Substitutions at the interface of a minibinder for a Xanthomonadaceae scramblase

The target was a scramblase from Xanthomonadaceae, or possibly one domain of that protein.

Target sequence: MHKLSLLVSVNSGLSPYIATTPSGKPVAVLERNTWPKQPLRLEVDGRAHRILHEVASHHFLLNNFRYALVDDLGVTLASCIAAPATRTTEVRIGDADYRLVRRKRWWSMHFVLQDAHGRPLGQIIETTGISLWRRKFRVDAPADIGVPAAMFLFFLAATFTFR

Starting minibinder sequence: DPDGENEDIAISIRVNFDHFFQQNPDLDRDEAAVAFLREYGDSPIPHPVFRALSRFKREEVDAGRHDGLYEAFMAMLEEAGQ

The site combined the target's loop from Phe60 to Asn63, strand residues including His53 and Phe65, a loop bearing Pro84, Ala85 and Arg87, and the chain end from Ala158 to Arg163. The 82-residue binder met it mainly through helix 1. All structures were computed, and computation rather than measurement also decided whether a change strengthened, weakened or maintained binding. Each mutant was made from, and compared with, the best design so far, termed the reference.

1. The R14Y/F36W mutant was predicted to be a much weaker binder than the reference, the starting design. The binder's Arg14 had hydrogen-bonded to the target backbone at Thr159 and Thr161, whereas tyrosine kept only the packing against Phe162. In helix 2, tryptophan lost the contact Phe36 had made with target Leu61, and the binder's Ser12 lost its bond to that leucine's backbone. Either substitution could have been responsible.

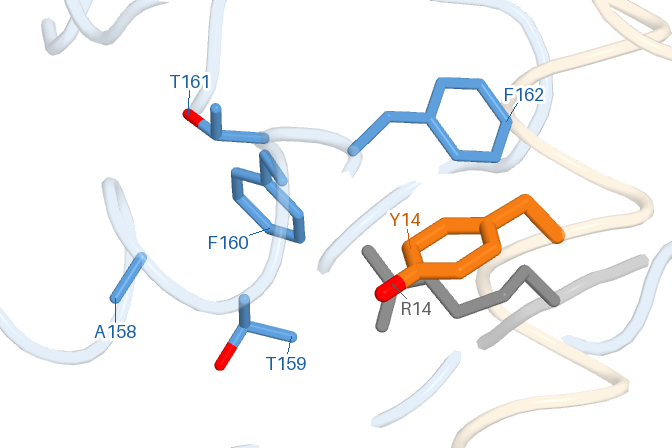
R14Y near target Thr159, Thr161 and Phe162, with the old side chain gray, the new one orange and target residues blue. Dashes in these pictures mark polar contacts in a single prediction; a bond that most other predictions lack is treated as absent in the text.

2. V15M/L77F/E78Y/G81W, compared with the reference, was predicted to reduce affinity sharply. The binder's Val15 had rested on target Phe65 and Pro84; methionine left Pro84 and reached Tyr67, Thr159 and Phe160. In helix 4, Phe77 retained contact with target Phe162, while Tyr78 and Trp81 lay against target Trp106, at the cost of Glu78's salt bridge to Arg163. The added hydrophobic contact evidently brought no net benefit.

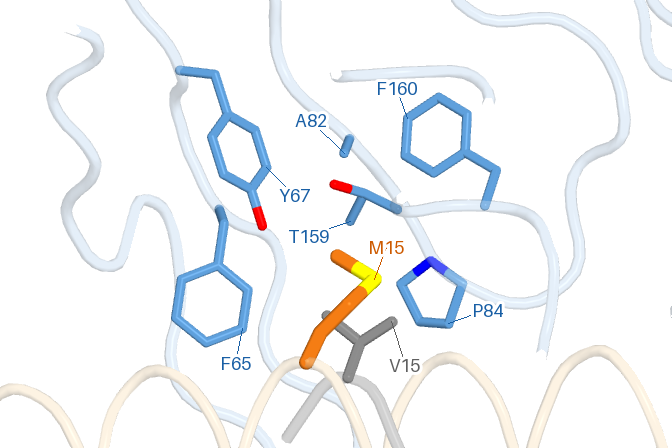
V15M among target Phe65, Tyr67, Pro84, Thr159 and Phe160.

3. With V15T/P25W, modelled binding came out far weaker than for the reference. Threonine at binder position 15 still touched target Phe65 but no longer Pro84, and tryptophan, like the loop proline it replaced, only grazed target Lys37. Threonine resembles valine in shape, so its hydroxyl may have suited this nonpolar patch poorly, although removing the proline could also have unsettled the binder.

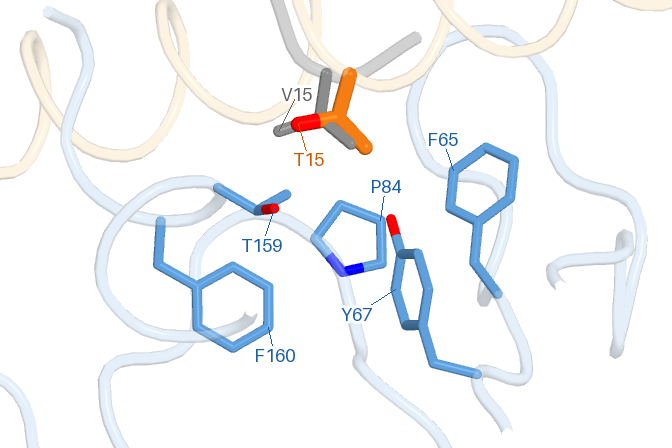
V15T beside target Phe65 and Pro84.

4. The S12V/Y40F mutant was expected to bind much less tightly than the reference, and no reliable complex was obtained. The binder's Ser12 had fitted against target Pro84 and Ala85 while hydrogen-bonding to the Leu61 backbone, and its Tyr40 had covered Phe60 and Leu61. Both substitutions removed a hydroxyl, and valine also introduced branching into what appeared to be a confined space.

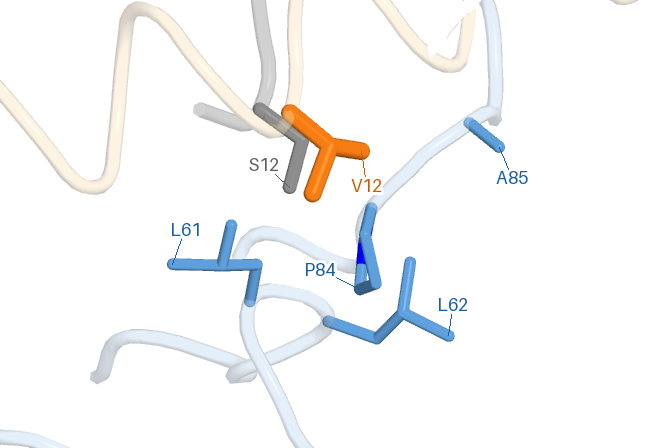
S12V near target Leu61, Pro84 and Ala85.

5. The R14W/Y40L mutant looked like a step backward in predicted binding. Tryptophan at binder position 14, like tyrosine earlier, lay on target Phe162 without arginine's backbone hydrogen bonds. Leucine at position 40 kept target Leu61 but lost Phe60. A new contact between binder Met74 and target Phe162 apparently did not compensate.

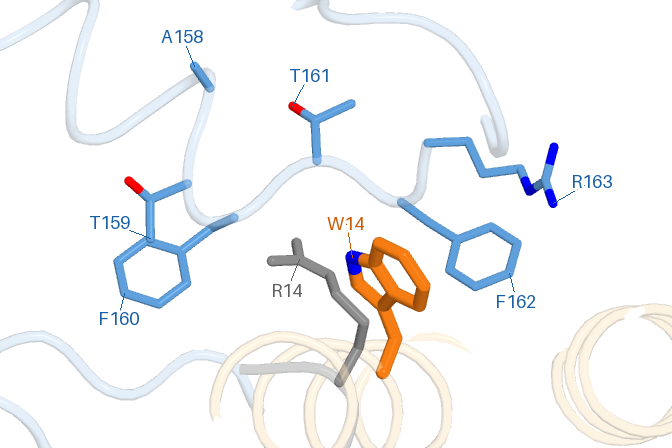
R14W beside target Thr159, Thr161 and Phe162.

6. The effect of R14Q/N16E/L27Y/E78R was a large fall in predicted binding, with no credible placement on the target. The binder's Asn16 had hydrogen-bonded to target Asn63 and the Leu61 backbone, and glutamate lacks its amide donor. Gln14 was shorter than arginine, Arg78 reversed a charge that had paired with target Arg163, and Leu27 had made no stable contact. The individual effects could not be separated.

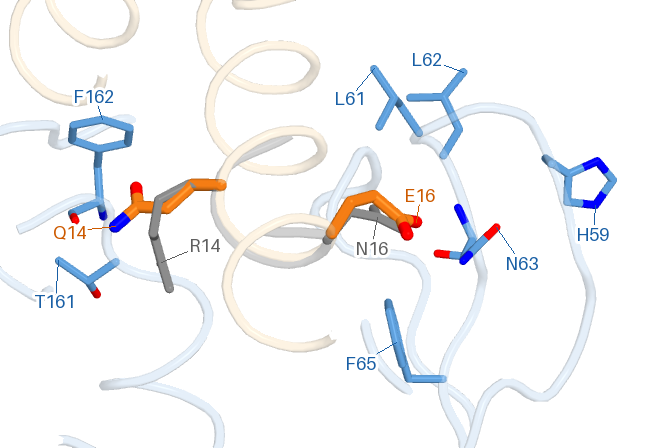
N16E and R14Q near target Leu61, Asn63, Thr161 and Phe162, with the mutant laid onto the reference pose.

7. The Q22E/D28T/R29K/G81A mutant was about the same as the reference in computed binding, and was not retained. Glutamate preserved the hydrogen bond from binder position 22 to target His53. The binder lost Asp28's contact with target Trp35, along with the marginal contacts of Arg29 with Thr34 and Gly81 with Trp106, which suggested that these contributed little.

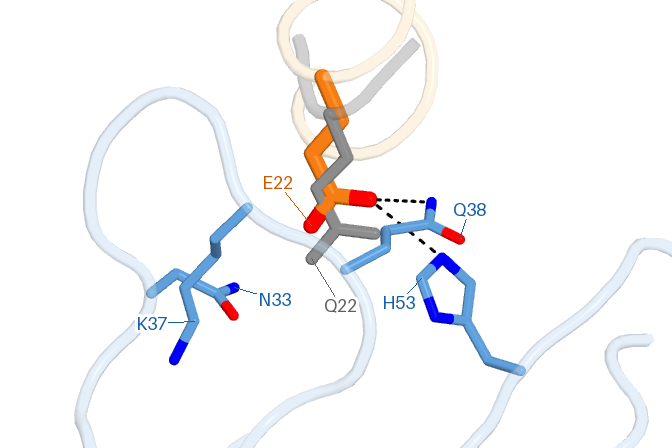
Q22E beside target Gln38 and His53.

8. S12F/Q22D, relative to the reference, was predicted to lower affinity greatly, and the complex could not be modelled with confidence. Aspartate at binder position 22 may have been too short to reach target His53. More plausibly, phenylalanine crowded the space between target Leu61, Pro84 and Ala85, consistent with the earlier valine mutant at position 12.

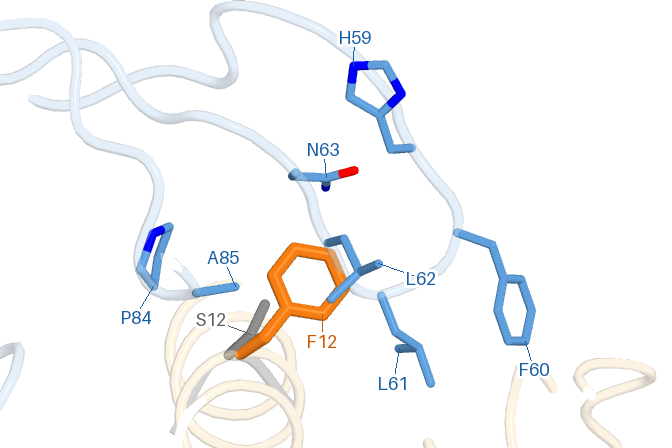
S12F near target Leu61, Pro84 and Ala85, with the mutant superimposed on the reference pose.

9. With Q22E/M74L, predicted binding came out about equal to that of the reference, which stayed in place. The binder's Glu22 again bonded to target His53 and now also to Gln38, without evident gain. Leucine, like methionine at position 74, merely brushed target Phe162. Both positions appeared to tolerate conservative change.

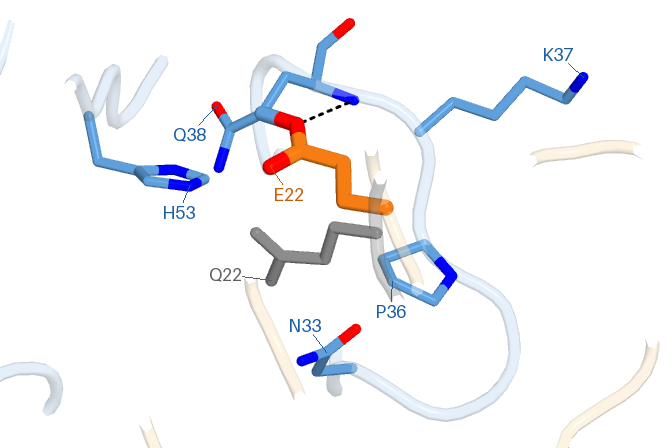
Q22E with target Gln38 and His53.

10. The I11W/N16I mutant was predicted to bind far less tightly than the reference and had no dependable docked structure. The binder's Ile11 had nestled against target Phe160 and Phe162, where tryptophan may have been too bulky. Isoleucine at position 16 could not reproduce asparagine's side-chain hydrogen bonding beside target Leu61 and Asn63.

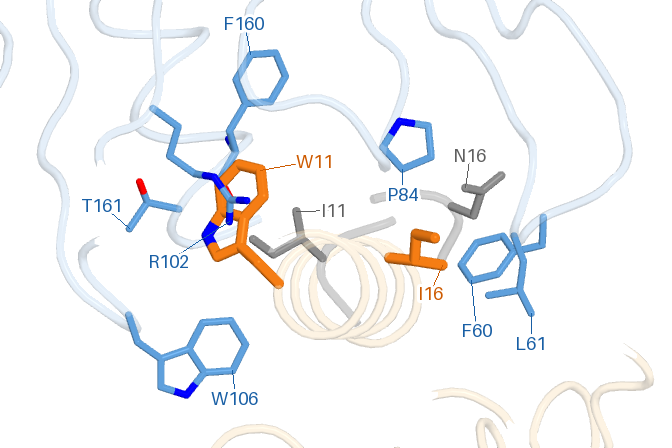
I11W and N16I near target Leu61, Pro84, Trp106 and Phe160.

11. The I11T/F21R/Q22A/M74L mutant appeared to be a major setback in computed binding, and its position on the target was unresolved. Threonine offered a smaller, more polar side chain to target Phe160 and Phe162, and alanine could not bond to His53. The binder's Phe21 had scarcely met target Thr34, so arginine there may instead have disturbed the binder's own packing. M74L had been tolerated in mutant 9 and was a less likely cause.

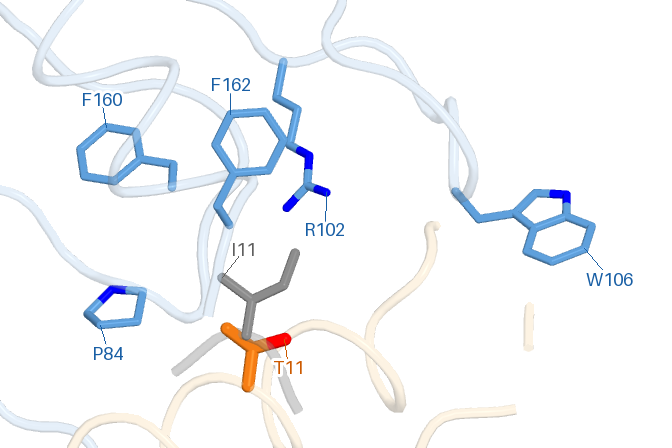
I11T beside target Pro84, Phe160 and Phe162.

12. What R14Y/F50K did was reduce predicted binding severely, leaving no trustworthy complex. Tyrosine again displaced the binder arginine that had bonded to the target backbone at Thr159 and Thr161. In helix 3, lysine put a charge where Phe50 had lain against target Phe60 and Leu61. Hydrophobic packing and backbone recognition were probably compromised together.

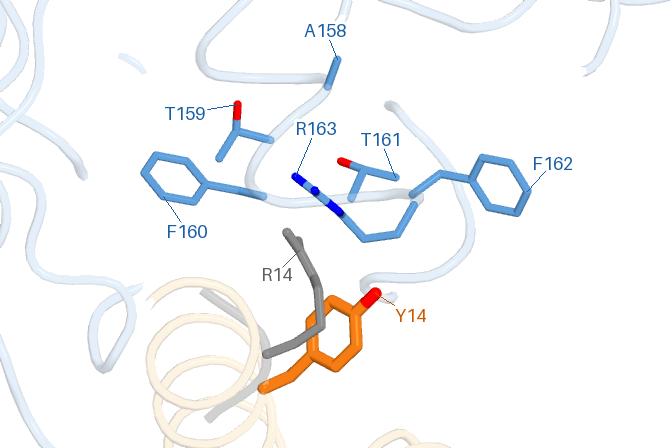
R14Y with target Thr159, Thr161, Phe162 and Arg163.

13. The G4L/D28N mutant was predicted to be a stronger binder than the reference and became the new reference. The binder's Asp3 and Gly4 gave up their backbone hydrogen bonds to target Arg87, while Leu4 settled against Ala85. Binder Glu5 gained a salt bridge to target Lys104, and Val15 reached Thr159. Asn28 lost the contact with target Trp35, as threonine had in mutant 7 without overall benefit. The leucine was therefore the likelier source of the gain, although it was not tested alone.

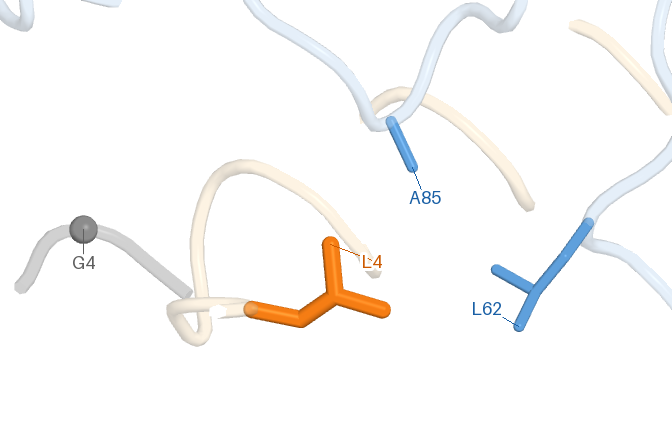
G4L near target Leu62 and Ala85, with the previous binder laid onto the new pose.

14. A10R/N16F/P25F/P44Q, compared with the new reference, was predicted to diminish affinity markedly, and no convincing binding mode emerged. Phenylalanine removed the binder's Asn16 amide from beside target Leu61 and Asn63, as glutamate and isoleucine had. However, Pro44 had also rested on target Phe60, while Ala10 had lightly touched Phe162 and Pro25 had skirted Trp35 and Pro36, so other losses were possible.

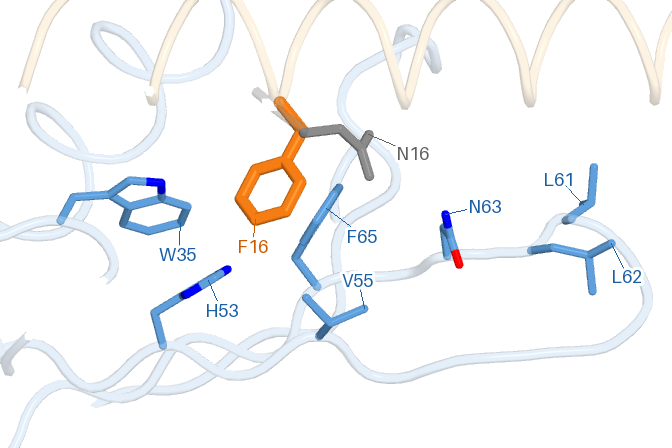
N16F among target Leu61, Leu62, Asn63 and Phe65.

15. With Y40F/P44Y, computed binding came out weaker than for the reference. The binder's Phe40 still covered target Phe60 and Leu61, but Tyr44 lost proline's contact with Phe60, which binder Ile45 now met. Loss of the proline or of the Tyr40 hydroxyl may have mattered. Because this mutant still docked, S12V seemed the more disruptive substitution in mutant 4.

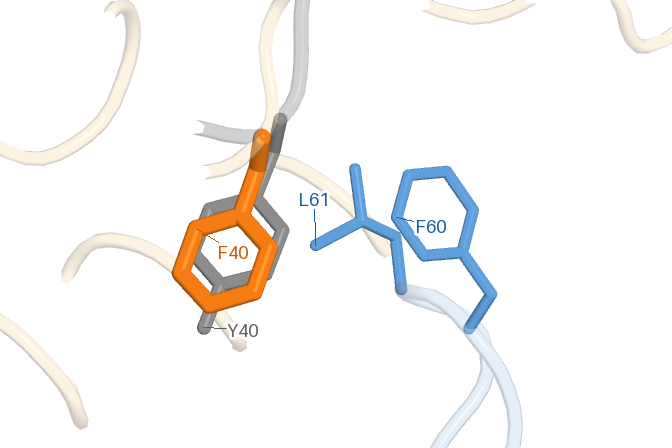
Y40F against target Phe60 and Leu61.

16. The N6P/Q22A/D30N/I45P mutant was predicted to bind more tightly than the reference and replaced it. The binder's Ala22 exchanged glutamine's Thr34 contact and His53 hydrogen bond for packing on target Trp35, and Pro45 sat against Phe60, which isoleucine had only grazed. Positions 6 and 30 made no stable target contact before or after. Binder Leu4 and Phe50 both gained target Leu62, while the Glu5 salt bridge and Ser43's contact with Phe60 disappeared. Improved hydrophobic packing may have explained the gain, but no substitution was isolated. The result also suggested that Q22A had not driven the decline in mutant 11.

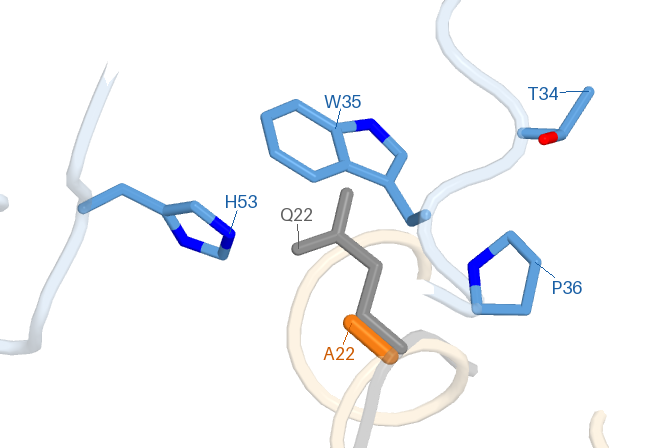
Q22A near target Thr34, Trp35 and His53.

Mutant 16 was the best design overall, carrying G4L/N6P/Q22A/D28N/D30N/I45P. Its predicted binding was far better than that of the starting design, and its interface was modelled with confidence.

Final minibinder sequence: DPDLEPEDIAISIRVNFDHFFAQNPDLNRNEAAVAFLREYGDSPPPHPVFRALSRFKREEVDAGRHDGLYEAFMAMLEEAGQ

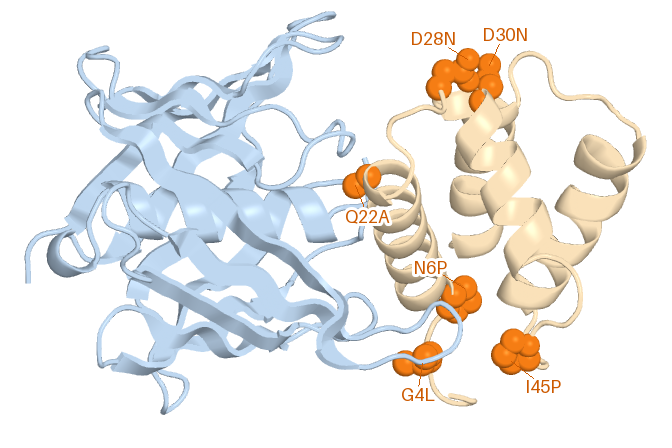
The whole final complex, with the target pale blue, the binder pale orange and side chains differing from the start shown as orange spheres.

The predictions favored keeping the central face of the binder's helix 1, with the caveat that every substitution was tested alongside others. This meant a small hydroxyl side chain at position 12 and an amide at 16 for the target's Leu61 backbone and Asn63, and arginine at 14 for the backbone from Thr159 to Phe162. Branched aliphatic residues suited positions 11 and 15, facing target Pro84 and the Phe65, Phe160 and Phe162 rings. Binder Glu7 and Asp8, never varied, paired with target Arg87, and Asp8 also with Arg102.

Around this centre, the models favored covering the target's Phe60, Leu61 and Leu62 with binder Phe36, Tyr40, Phe50, prolines at 44 and 45, and Leu4. Positions 22 and 28 were more permissive, and the bond from position 22 to target His53 was dispensable. The predictions argued against enlarging positions 11, 12 or 15, placing polar or charged groups on the hydrophobic patches, and trading the hydrogen bonds of Ser12, Arg14 or Asn16 for aromatic bulk.